User: The target is a DUF1801 domain-containing protein from Bacteroidota, and the binder is a nanobody. Each chain is numbered sequentially from its first residue.
Target sequence: MNEALTGFYFQKTEPQQSCLLALRDIILNCHNSIEETLNYGMPLFTYKGKRLCYLWVDKKTQWPYILIVDGDKISHHALQTGNRARMKILPVDPNTDIQIEIIEEIMELAVSYKK
Starting nanobody: QVQLVESGGGLVQPGGSLRLSCAASGFTLSKYYMGWFRQDPGKEREFVAALGGKTGITAYADSVKGRFTISRDNAKNTLYLQMNNPKPEDTAVYYCARLVSFRFFSPSFTADYWGQGTQVTVSS

Co-folded model of the target and the binder:
């Protein structure tokens, strides 16, 4: 993890910090070709150089969420569109247990549309 | 089929050390989240340690922090628990498990597959 990414994750307070680090691990573990960088102050995950998703924190709820770049191309019961034209989010309550399979299902769908 | 087989249990003196092994088959261990749990007779299983997938994120029960270390060898598809400075309170059957949900802060973990367990006895 580079210095800028370390700054993002370790500046968060609990329970956000642990939740974001767990989400990071799950996303990176979904496929060997997923890489992480910082873009516009947010962790960006790429698949073979193409943007896959971001990690961020909702200012109102204070919940971490996964922002799926090609959300308009995938469907999953846990994804929310809200007012977004293309992207969808998976919000994650940091005080509950992360269901690994849900994130893996979403990431597998997202990866499939990147060729 | 998914199988988890623990080994390396036995009698150990306080202040000594012991390493437990968990041989995994039917899946690639590094693709999953793994944990160690333990159980006293007549009590519920309690969480001991967990190890994440790609980044190696870990969690430990407060009672074992600084004494136990969870690790893995991906080439051998094997999970380990290094137990340093064991105490009589660490006497239990130790189980290896594959995790399906977790929360690292205020740790909480659930599993879909369990090993048969290995007995660890810390003499007083």
Nobody has measured any of this binding: the structures and the affinity calls alike are computed. First mutation: S to T at position 101, in CDR3. Relative to the starting design, is this variant predicted to be a tighter or a looser binder of the target?

Advisor: Much looser, by prediction. In the starting design, the binder's S101 rests against the target's Q99. For T101 the model finds no placement it can trust, so there are no new contacts to read. Threonine keeps the hydroxyl but adds a methyl group, so one inference is that there is little spare room here. The starting design remains the working design.

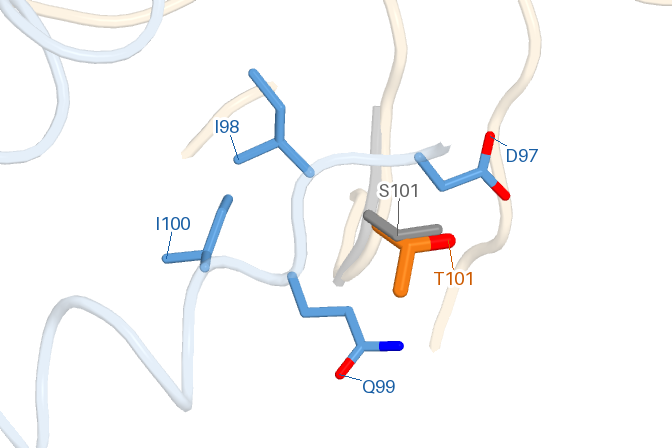
S to T at position 101, with the old side chain in gray, the new one in orange and the target's D97, I98, Q99 and I100 in blue. Dashes in these pictures mark polar contacts in a single prediction; some don't hold up in repeat predictions, and the text doesn't count them.

User: Next, three mutations together: S to R at position 30 in CDR1, T to D at position 55 in CDR2, and F to M at position 102 in CDR3. Is this variant expected to be a weaker or stronger partner for the target?

Advisor: Far weaker, it appears from the predictions. S30 only grazes the target's N29, but the other two do more. T55 hydrogen-bonds to D25 through both its backbone and its side chain, and F102 sits against A22, I26, I98 and I100 while its backbone pairs with that of I98. The variant's pose is too uncertain to show what replaces these. D55 would put a negative charge beside the target's negative D25, a plausible source of trouble, but the three changes can't be separated. The working design is unchanged.

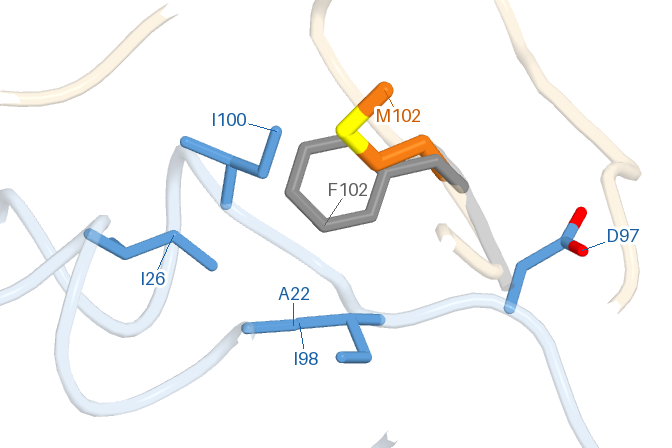
F to M at position 102, shown with the target's A22, I26, D97, I98 and I100.

User: Please excuse the basic question, but what does Y to A at position 33, in CDR1, do to predicted affinity for the target?

Advisor: It reduces it, plainly though not drastically. Y33 lies against the target's D25, I26 and I100, and its side chain hydrogen-bonds to D25 and to the backbone of I26. Alanine has neither the ring nor the hydroxyl, so losing both kinds of contact is the likely reason. The variant's own pose is unreliable, so this inference rests on what Y33 was doing before. Y33 stays.

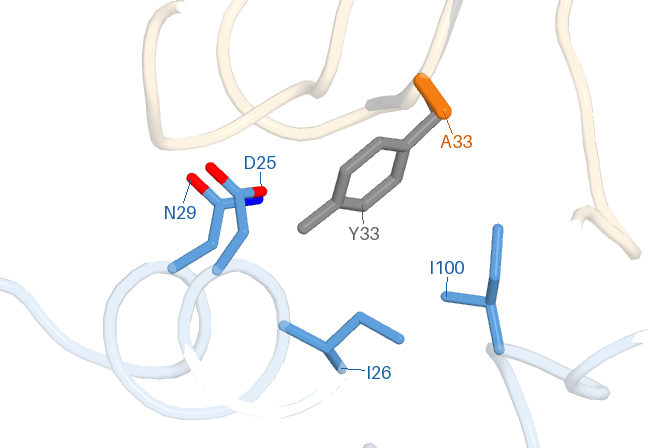
Y to A at position 33, laid onto the earlier design's pose, with the target's D25, I26, N29 and I100.

User: Back to CDR3, with S to N at position 101. Does the model make this variant a tighter or a looser binder than the working design?

Advisor: Much looser, according to the prediction. The residue being replaced is again the serine beside the target's Q99. Asparagine is polar, as serine is, but larger, and no dependable pose emerges for it. Together with the threonine result, this suggests that size matters at 101 and that staying polar isn't enough. S101 is kept.

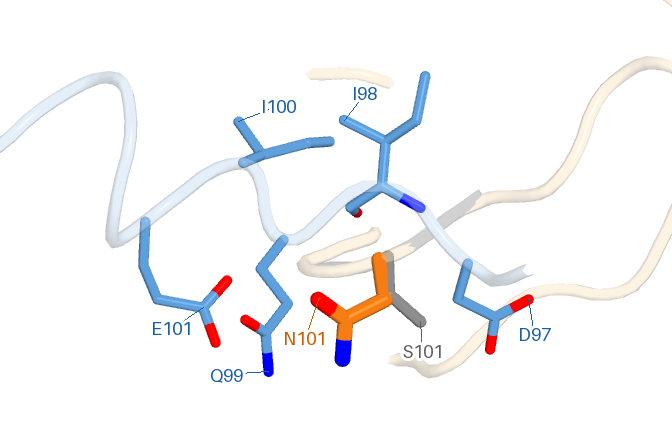
S to N at position 101, with the target's D97, I98, Q99, I100 and E101.

User: Now another set of three: Y to N at position 33 in CDR1, plus T to L at position 55 and I to R at position 57, both in CDR2. Weaker or stronger, as predicted?

Advisor: Weaker, and by a wide margin in the prediction. Y33 and T55 both hydrogen-bond to the target's D25, while I57 nestles against L21, A22 and D25. The variant has no pose firm enough to compare. Swapping greasy I57 for a charged arginine beside L21 and A22 could well hurt, but so could either of the other changes, and nothing here isolates one. The working design carries on without them.

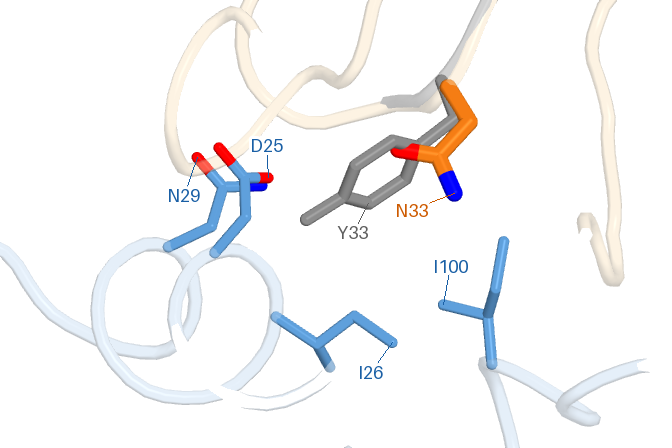
Y to N at position 33, laid onto the earlier design's pose, with the target's D25, I26, N29 and I100.

User: What does F to I at position 102, in CDR3, do to predicted affinity?

Advisor: It raises it, and by a large step. I102 still lies against the target's I26 and I100, and its backbone still pairs with that of I98. What disappears is the side-chain contact with A22 and I98, along with S101's contact with Q99. A count of contacts therefore doesn't explain the gain. A cautious inference is that a smaller side chain, still greasy, suits this spot better than a bulky ring. I102 is carried forward, and the working design now has it.

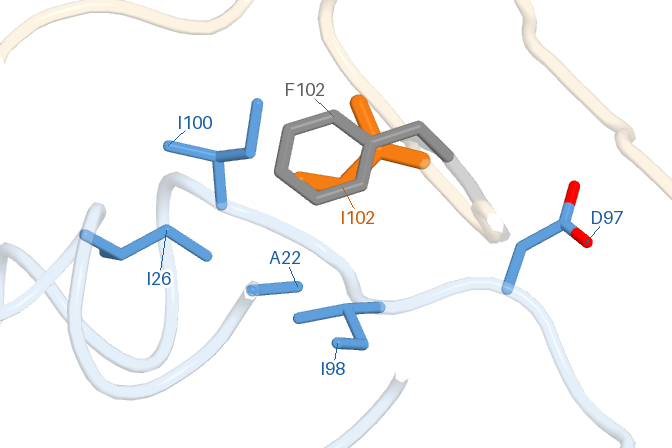
F to I at position 102, with the target's A22, I26, D97, I98 and I100.

User: With I102 in place, take T to K at position 55, in CDR2. Is that variant predicted to be tighter or looser than the working design?

Advisor: Looser, by a large predicted margin. T55 touches the target's D25 and hydrogen-bonds to it through both backbone and side chain. Charge alone would not forecast this result, since lysine is positive and D25 negative. Lysine is also much longer than threonine, so poor fit is a possible reason, but without a reliable pose the contacts can't confirm it. T55 stays.

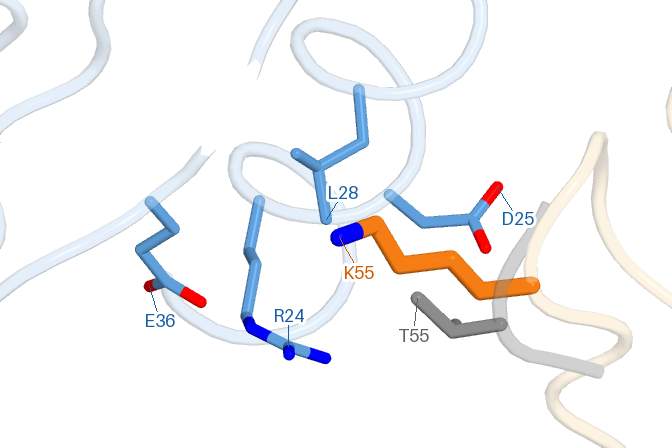
T to K at position 55, laid onto the earlier design's pose, with the target's R24, D25, L28 and E36.

User: And F to W at position 109, near the end of CDR3? Would it make a weaker or stronger partner?

Advisor: A much weaker one, the prediction says. That is hard to explain from the interface, because F109 comes only marginally close to the target's D97. The tryptophan variant has no trustworthy pose either. Tryptophan is bulkier, and it might disturb the loop rather than a direct contact, but that is a guess. F109 remains in the working design.

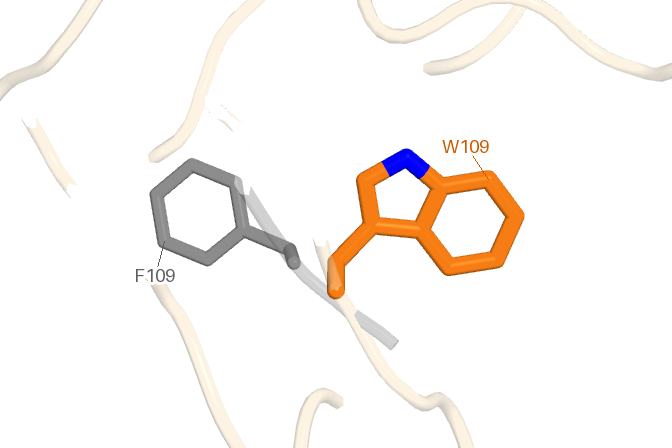
F to W at position 109, where no target residue is close enough to be drawn.

User: Three at once again: K to H at position 31 in CDR1, G to N at position 52 in CDR2, and L to V at position 99 in CDR3. What do they do to predicted affinity?

Advisor: They lower it sharply. Only K31 has a firm contact to lose, a hydrogen bond from its backbone to the target's N29. G52 sits at the edge of D25, and L99 at the edge of I100. Since K31 uses its backbone, a new side chain there need not break the bond directly. The variant's pose is unsettled, so the contacts don't say which change does the damage. All three are dropped.

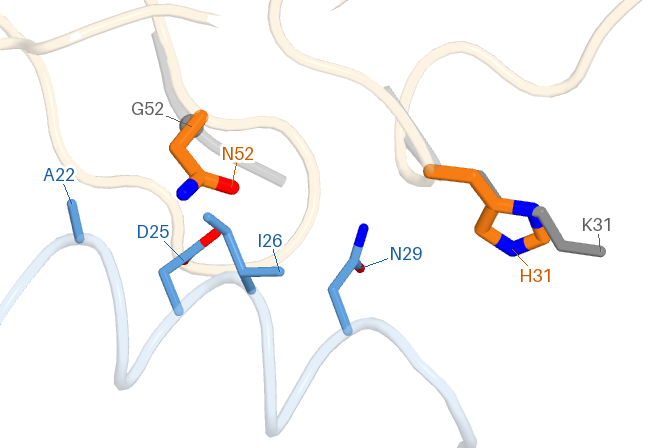
G to N at position 52 and K to H at position 31, laid onto the earlier design's pose, with the target's A22, D25, I26 and N29.

User: Then L to R at position 99, on its own. Is it modelled as a tighter or a looser binder?

Advisor: Looser, and strongly so in the prediction. L99 has only a fringe contact with the target's I100, so little direct binding seems to be at stake. Still, the change puts a long, charged side chain where a greasy one was, and that may be what this part of CDR3 tolerates badly. No pose is clear enough to test the idea. L99 stays.

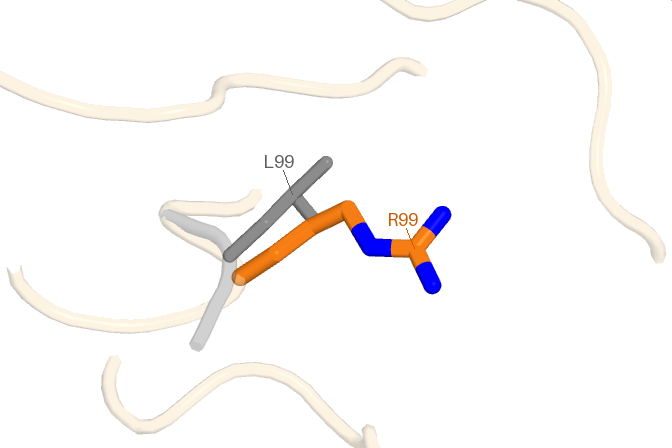
L to R at position 99, laid onto the earlier design's pose, where no target residue is close enough to be drawn.

User: Next, T to S at position 55 in CDR2, with S to G at position 101 and I to F at position 102 in CDR3. The last restores the original phenylalanine. Weaker or stronger?

Advisor: Far weaker, as predicted. I102 has been resting on the target's I26 and I100, with its backbone paired to I98; S101 skims the loop from D97 to I100; T55 holds D25. The combined variant gives no solid pose. Bringing F102 back fits the loss, since isoleucine was predicted to be much better there, but the serine and glycine may contribute too. The working design keeps T55, S101 and I102.

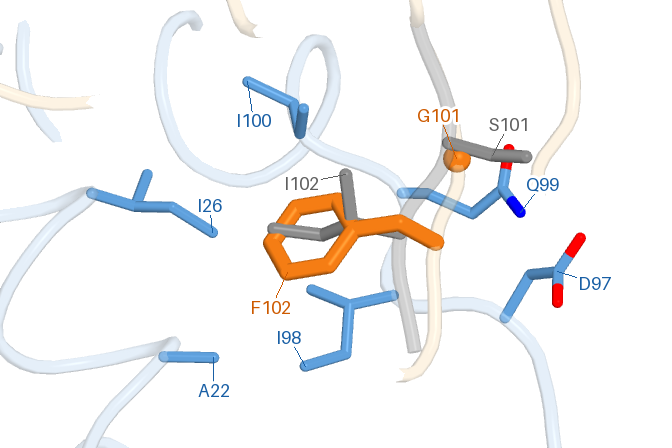
I to F at position 102 and S to G at position 101, with the target's A22, I26, D97, I98, Q99 and I100.

User: What happens to predicted affinity with F to S at position 105, in CDR3?

Advisor: It drops, by a clear but not extreme amount. Here the new contacts can be read. F105 lies against the target's E14 and P15. S105 keeps P15, loses E14, and gains a hydrogen bond from its side chain to the backbone of P94. That new bond evidently doesn't make up the difference in the prediction, perhaps because serine offers much less greasy surface to P15. F105 is retained.

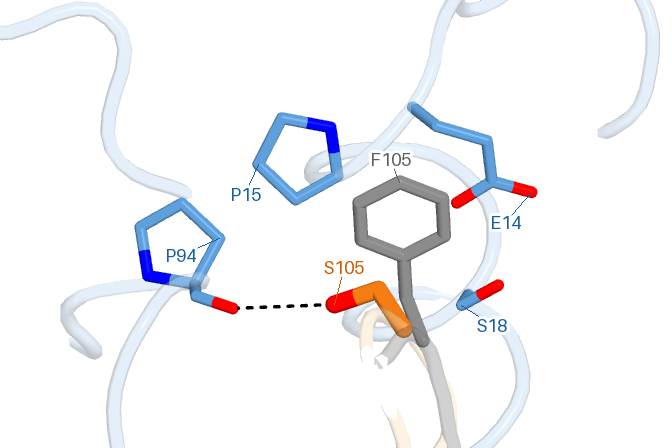
F to S at position 105, with the target's E14, P15, S18 and P94.

User: One position earlier, F to N at position 104. Does the model call it tighter or looser?

Advisor: Looser, with a large predicted loss. F104 sits against the target's A22, a small greasy residue. Asparagine is polar and has no ring, so it is likely a poor substitute for that contact. The variant's pose is too doubtful to show where N104 goes. F104 stays in the working design.

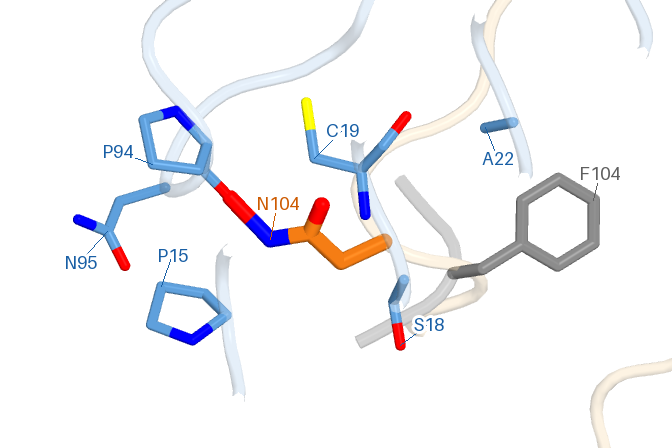
F to N at position 104, with the target's P15, S18, C19, A22, P94 and N95.

User: Now Y to F at position 32 in CDR1, K to I at position 54 in CDR2, and V to F at position 100 in CDR3, all together. Would this be a weaker or stronger partner?

Advisor: Much weaker, the prediction suggests. Y32 has no lasting contact with the target. K54 hydrogen-bonds to D25 through its backbone and lies along L28 and N29, while V100 pairs with I100, backbone to backbone. A bulky phenylalanine at 100 might disturb that pairing, but the other changes are just as open to blame, and no convincing pose settles it. None of the three is adopted.

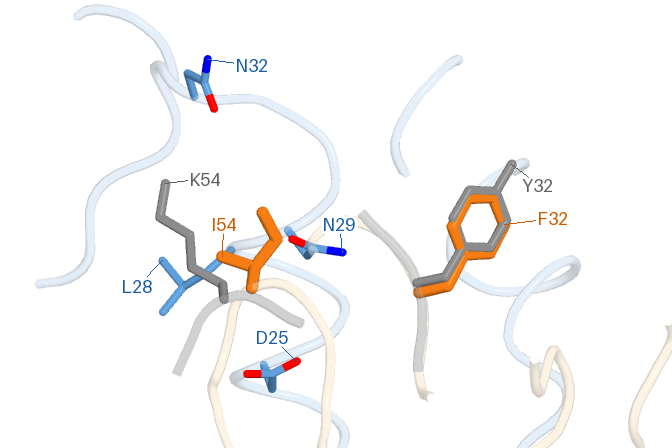
K to I at position 54 and Y to F at position 32, laid onto the earlier design's pose, with the target's D25, L28, N29 and N32.

User: Returning to position 105, what does F to N do to predicted affinity?

Advisor: It cuts it, to a plain rather than drastic degree. N105 still touches the target's P15 and picks up S18, but gives up E14. As with serine, a small polar side chain finds contacts here and is still predicted to bind less well. The shared feature is the missing aromatic ring, which is the likeliest reason. F105 holds its place.

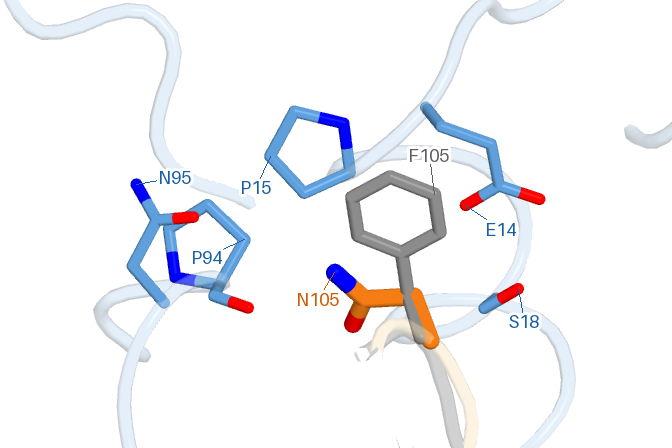
F to N at position 105, with the target's E14, P15, S18, P94 and N95.

User: Three neighbors in CDR3: R to K at position 103, F to S at position 104, and F to Y at position 105. Tighter or looser than the working design?

Advisor: Far looser, by prediction. R103 forms a salt bridge with the target's D97, hydrogen-bonds to the backbone of N95 and lies along N95, T96 and D97. Lysine keeps the positive charge and tyrosine keeps a ring, so the loss of F104's greasy contact with A22 is a reasonable suspect, in line with the asparagine result there. With three changes and no firm pose, it is only a suspect. The working design is unaltered.

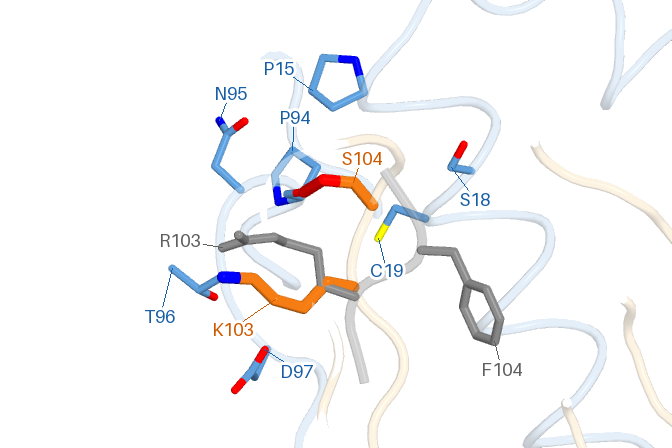
R to K at position 103 and F to S at position 104, with the target's P15, S18, C19, P94, N95, T96 and D97.

User: Y to L at position 32, in CDR1, by itself: a weaker or stronger partner?

Advisor: Stronger, it appears, by a clear predicted step. The contacts say little about why. Y32 had no lasting contact with the target, and L32 merely brushes N29. Next door, Y33's side chain gains a hydrogen bond to the backbone of D25, so the benefit may be indirect. L32 is carried forward alongside I102 in the working design.

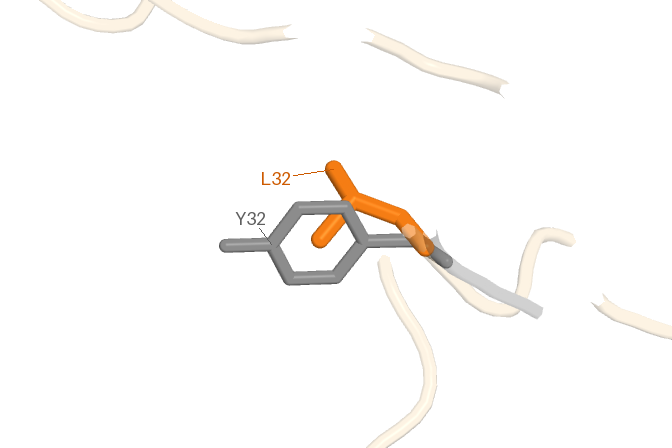
Y to L at position 32, where no target residue is close enough to be drawn.

User: On top of that, Y to F at position 33 in CDR1, with R to N at position 103 and A to P at position 111 in CDR3. What do these do to predicted affinity?

Advisor: Together they raise it, again by a clear step. F33 still lies against the target's D25, I26 and I100, but without the hydroxyl it loses its hydrogen bonds to D25 and to the backbones of D25 and I26. N103 gives up the salt bridge with D97, yet still touches D97 and hydrogen-bonds to the backbone of T96. P111 touches nothing, as A111 did before it. In CDR2, K54's backbone bond moves from D25 to N29, T55 reaches R24, and G56 gains a backbone bond to D25. Those shifts may offset the losses, but the gain can't be assigned to any one mutation. All three are carried forward.

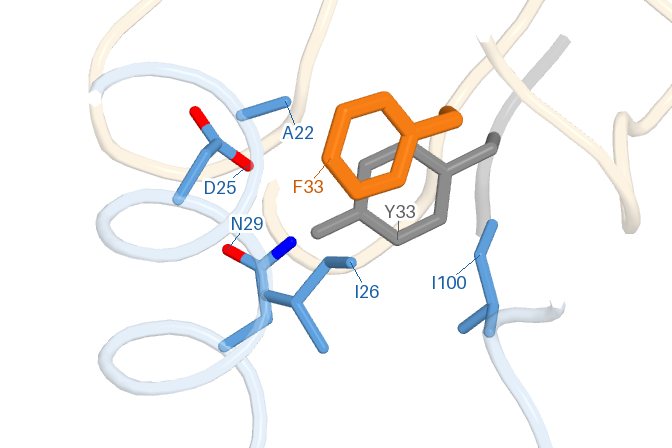
Y to F at position 33, with the target's A22, D25, I26, N29 and I100.

User: Which design ends up as the predicted best?

Advisor: This last one, with I102, L32, F33, N103 and P111. It is predicted to bind far better than the starting design, and its modelled interface is a confident one.
Final nanobody: QVQLVESGGGLVQPGGSLRLSCAASGFTLSKLFMGWFRQDPGKEREFVAALGGKTGITAYADSVKGRFTISRDNAKNTLYLQMNNPKPEDTAVYYCARLVSINFFSPSFTPDYWGQGTQVTVSS

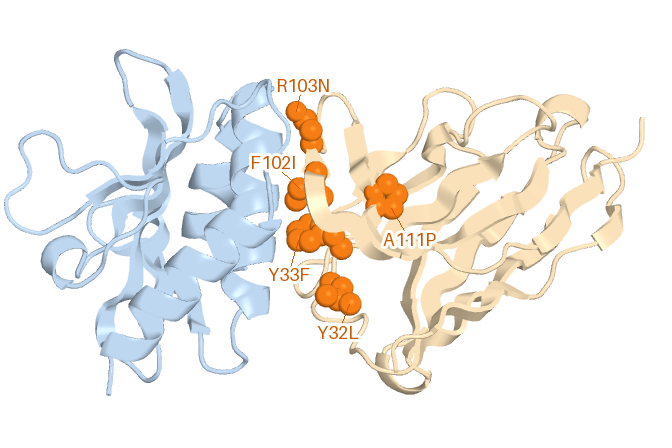
The whole final complex, with the target in pale blue, the binder in pale orange and the side chains that differ from the start as orange spheres.

User: So what does this target want from a binder?

Advisor: The predictions favor a binder that covers the helix around D25, I26 and N29 and runs CDR3 along the loop from P94 to I100.

At position 33, they favor an aromatic ring against D25, I26 and I100. Alanine alone is predicted to be worse, and phenylalanine appears in the best design, so the tyrosine hydroxyl seems dispensable, at least in that company. At 102, a medium-sized greasy side chain does best: isoleucine clearly beats phenylalanine, while methionine was only seen among other changes. Positions 104 and 105 favor phenylalanine, and small polar replacements are best avoided.

Position 101 favors serine, since even threonine and asparagine are predicted to cost a lot. Position 55 favors threonine, held close to D25. Lysine is a poor choice there, and aspartate, leucine and serine appear only in losing combinations. A greasy residue at 57 suits L21, though arginine was never tested there alone.

Some contacts come from the binder's backbone, at 31, 53, 54, 55, 56, 100 and 102, so the loops' shape deserves as much care as their side chains. Residues at the margin matter too: arginine at 99 and tryptophan at 109 are predicted to be costly, while leucine at 32 helps with hardly any contact of its own. At 103, the salt bridge to D97 looks replaceable, but asparagine was only seen together with two other mutations, so that lesson stays tentative.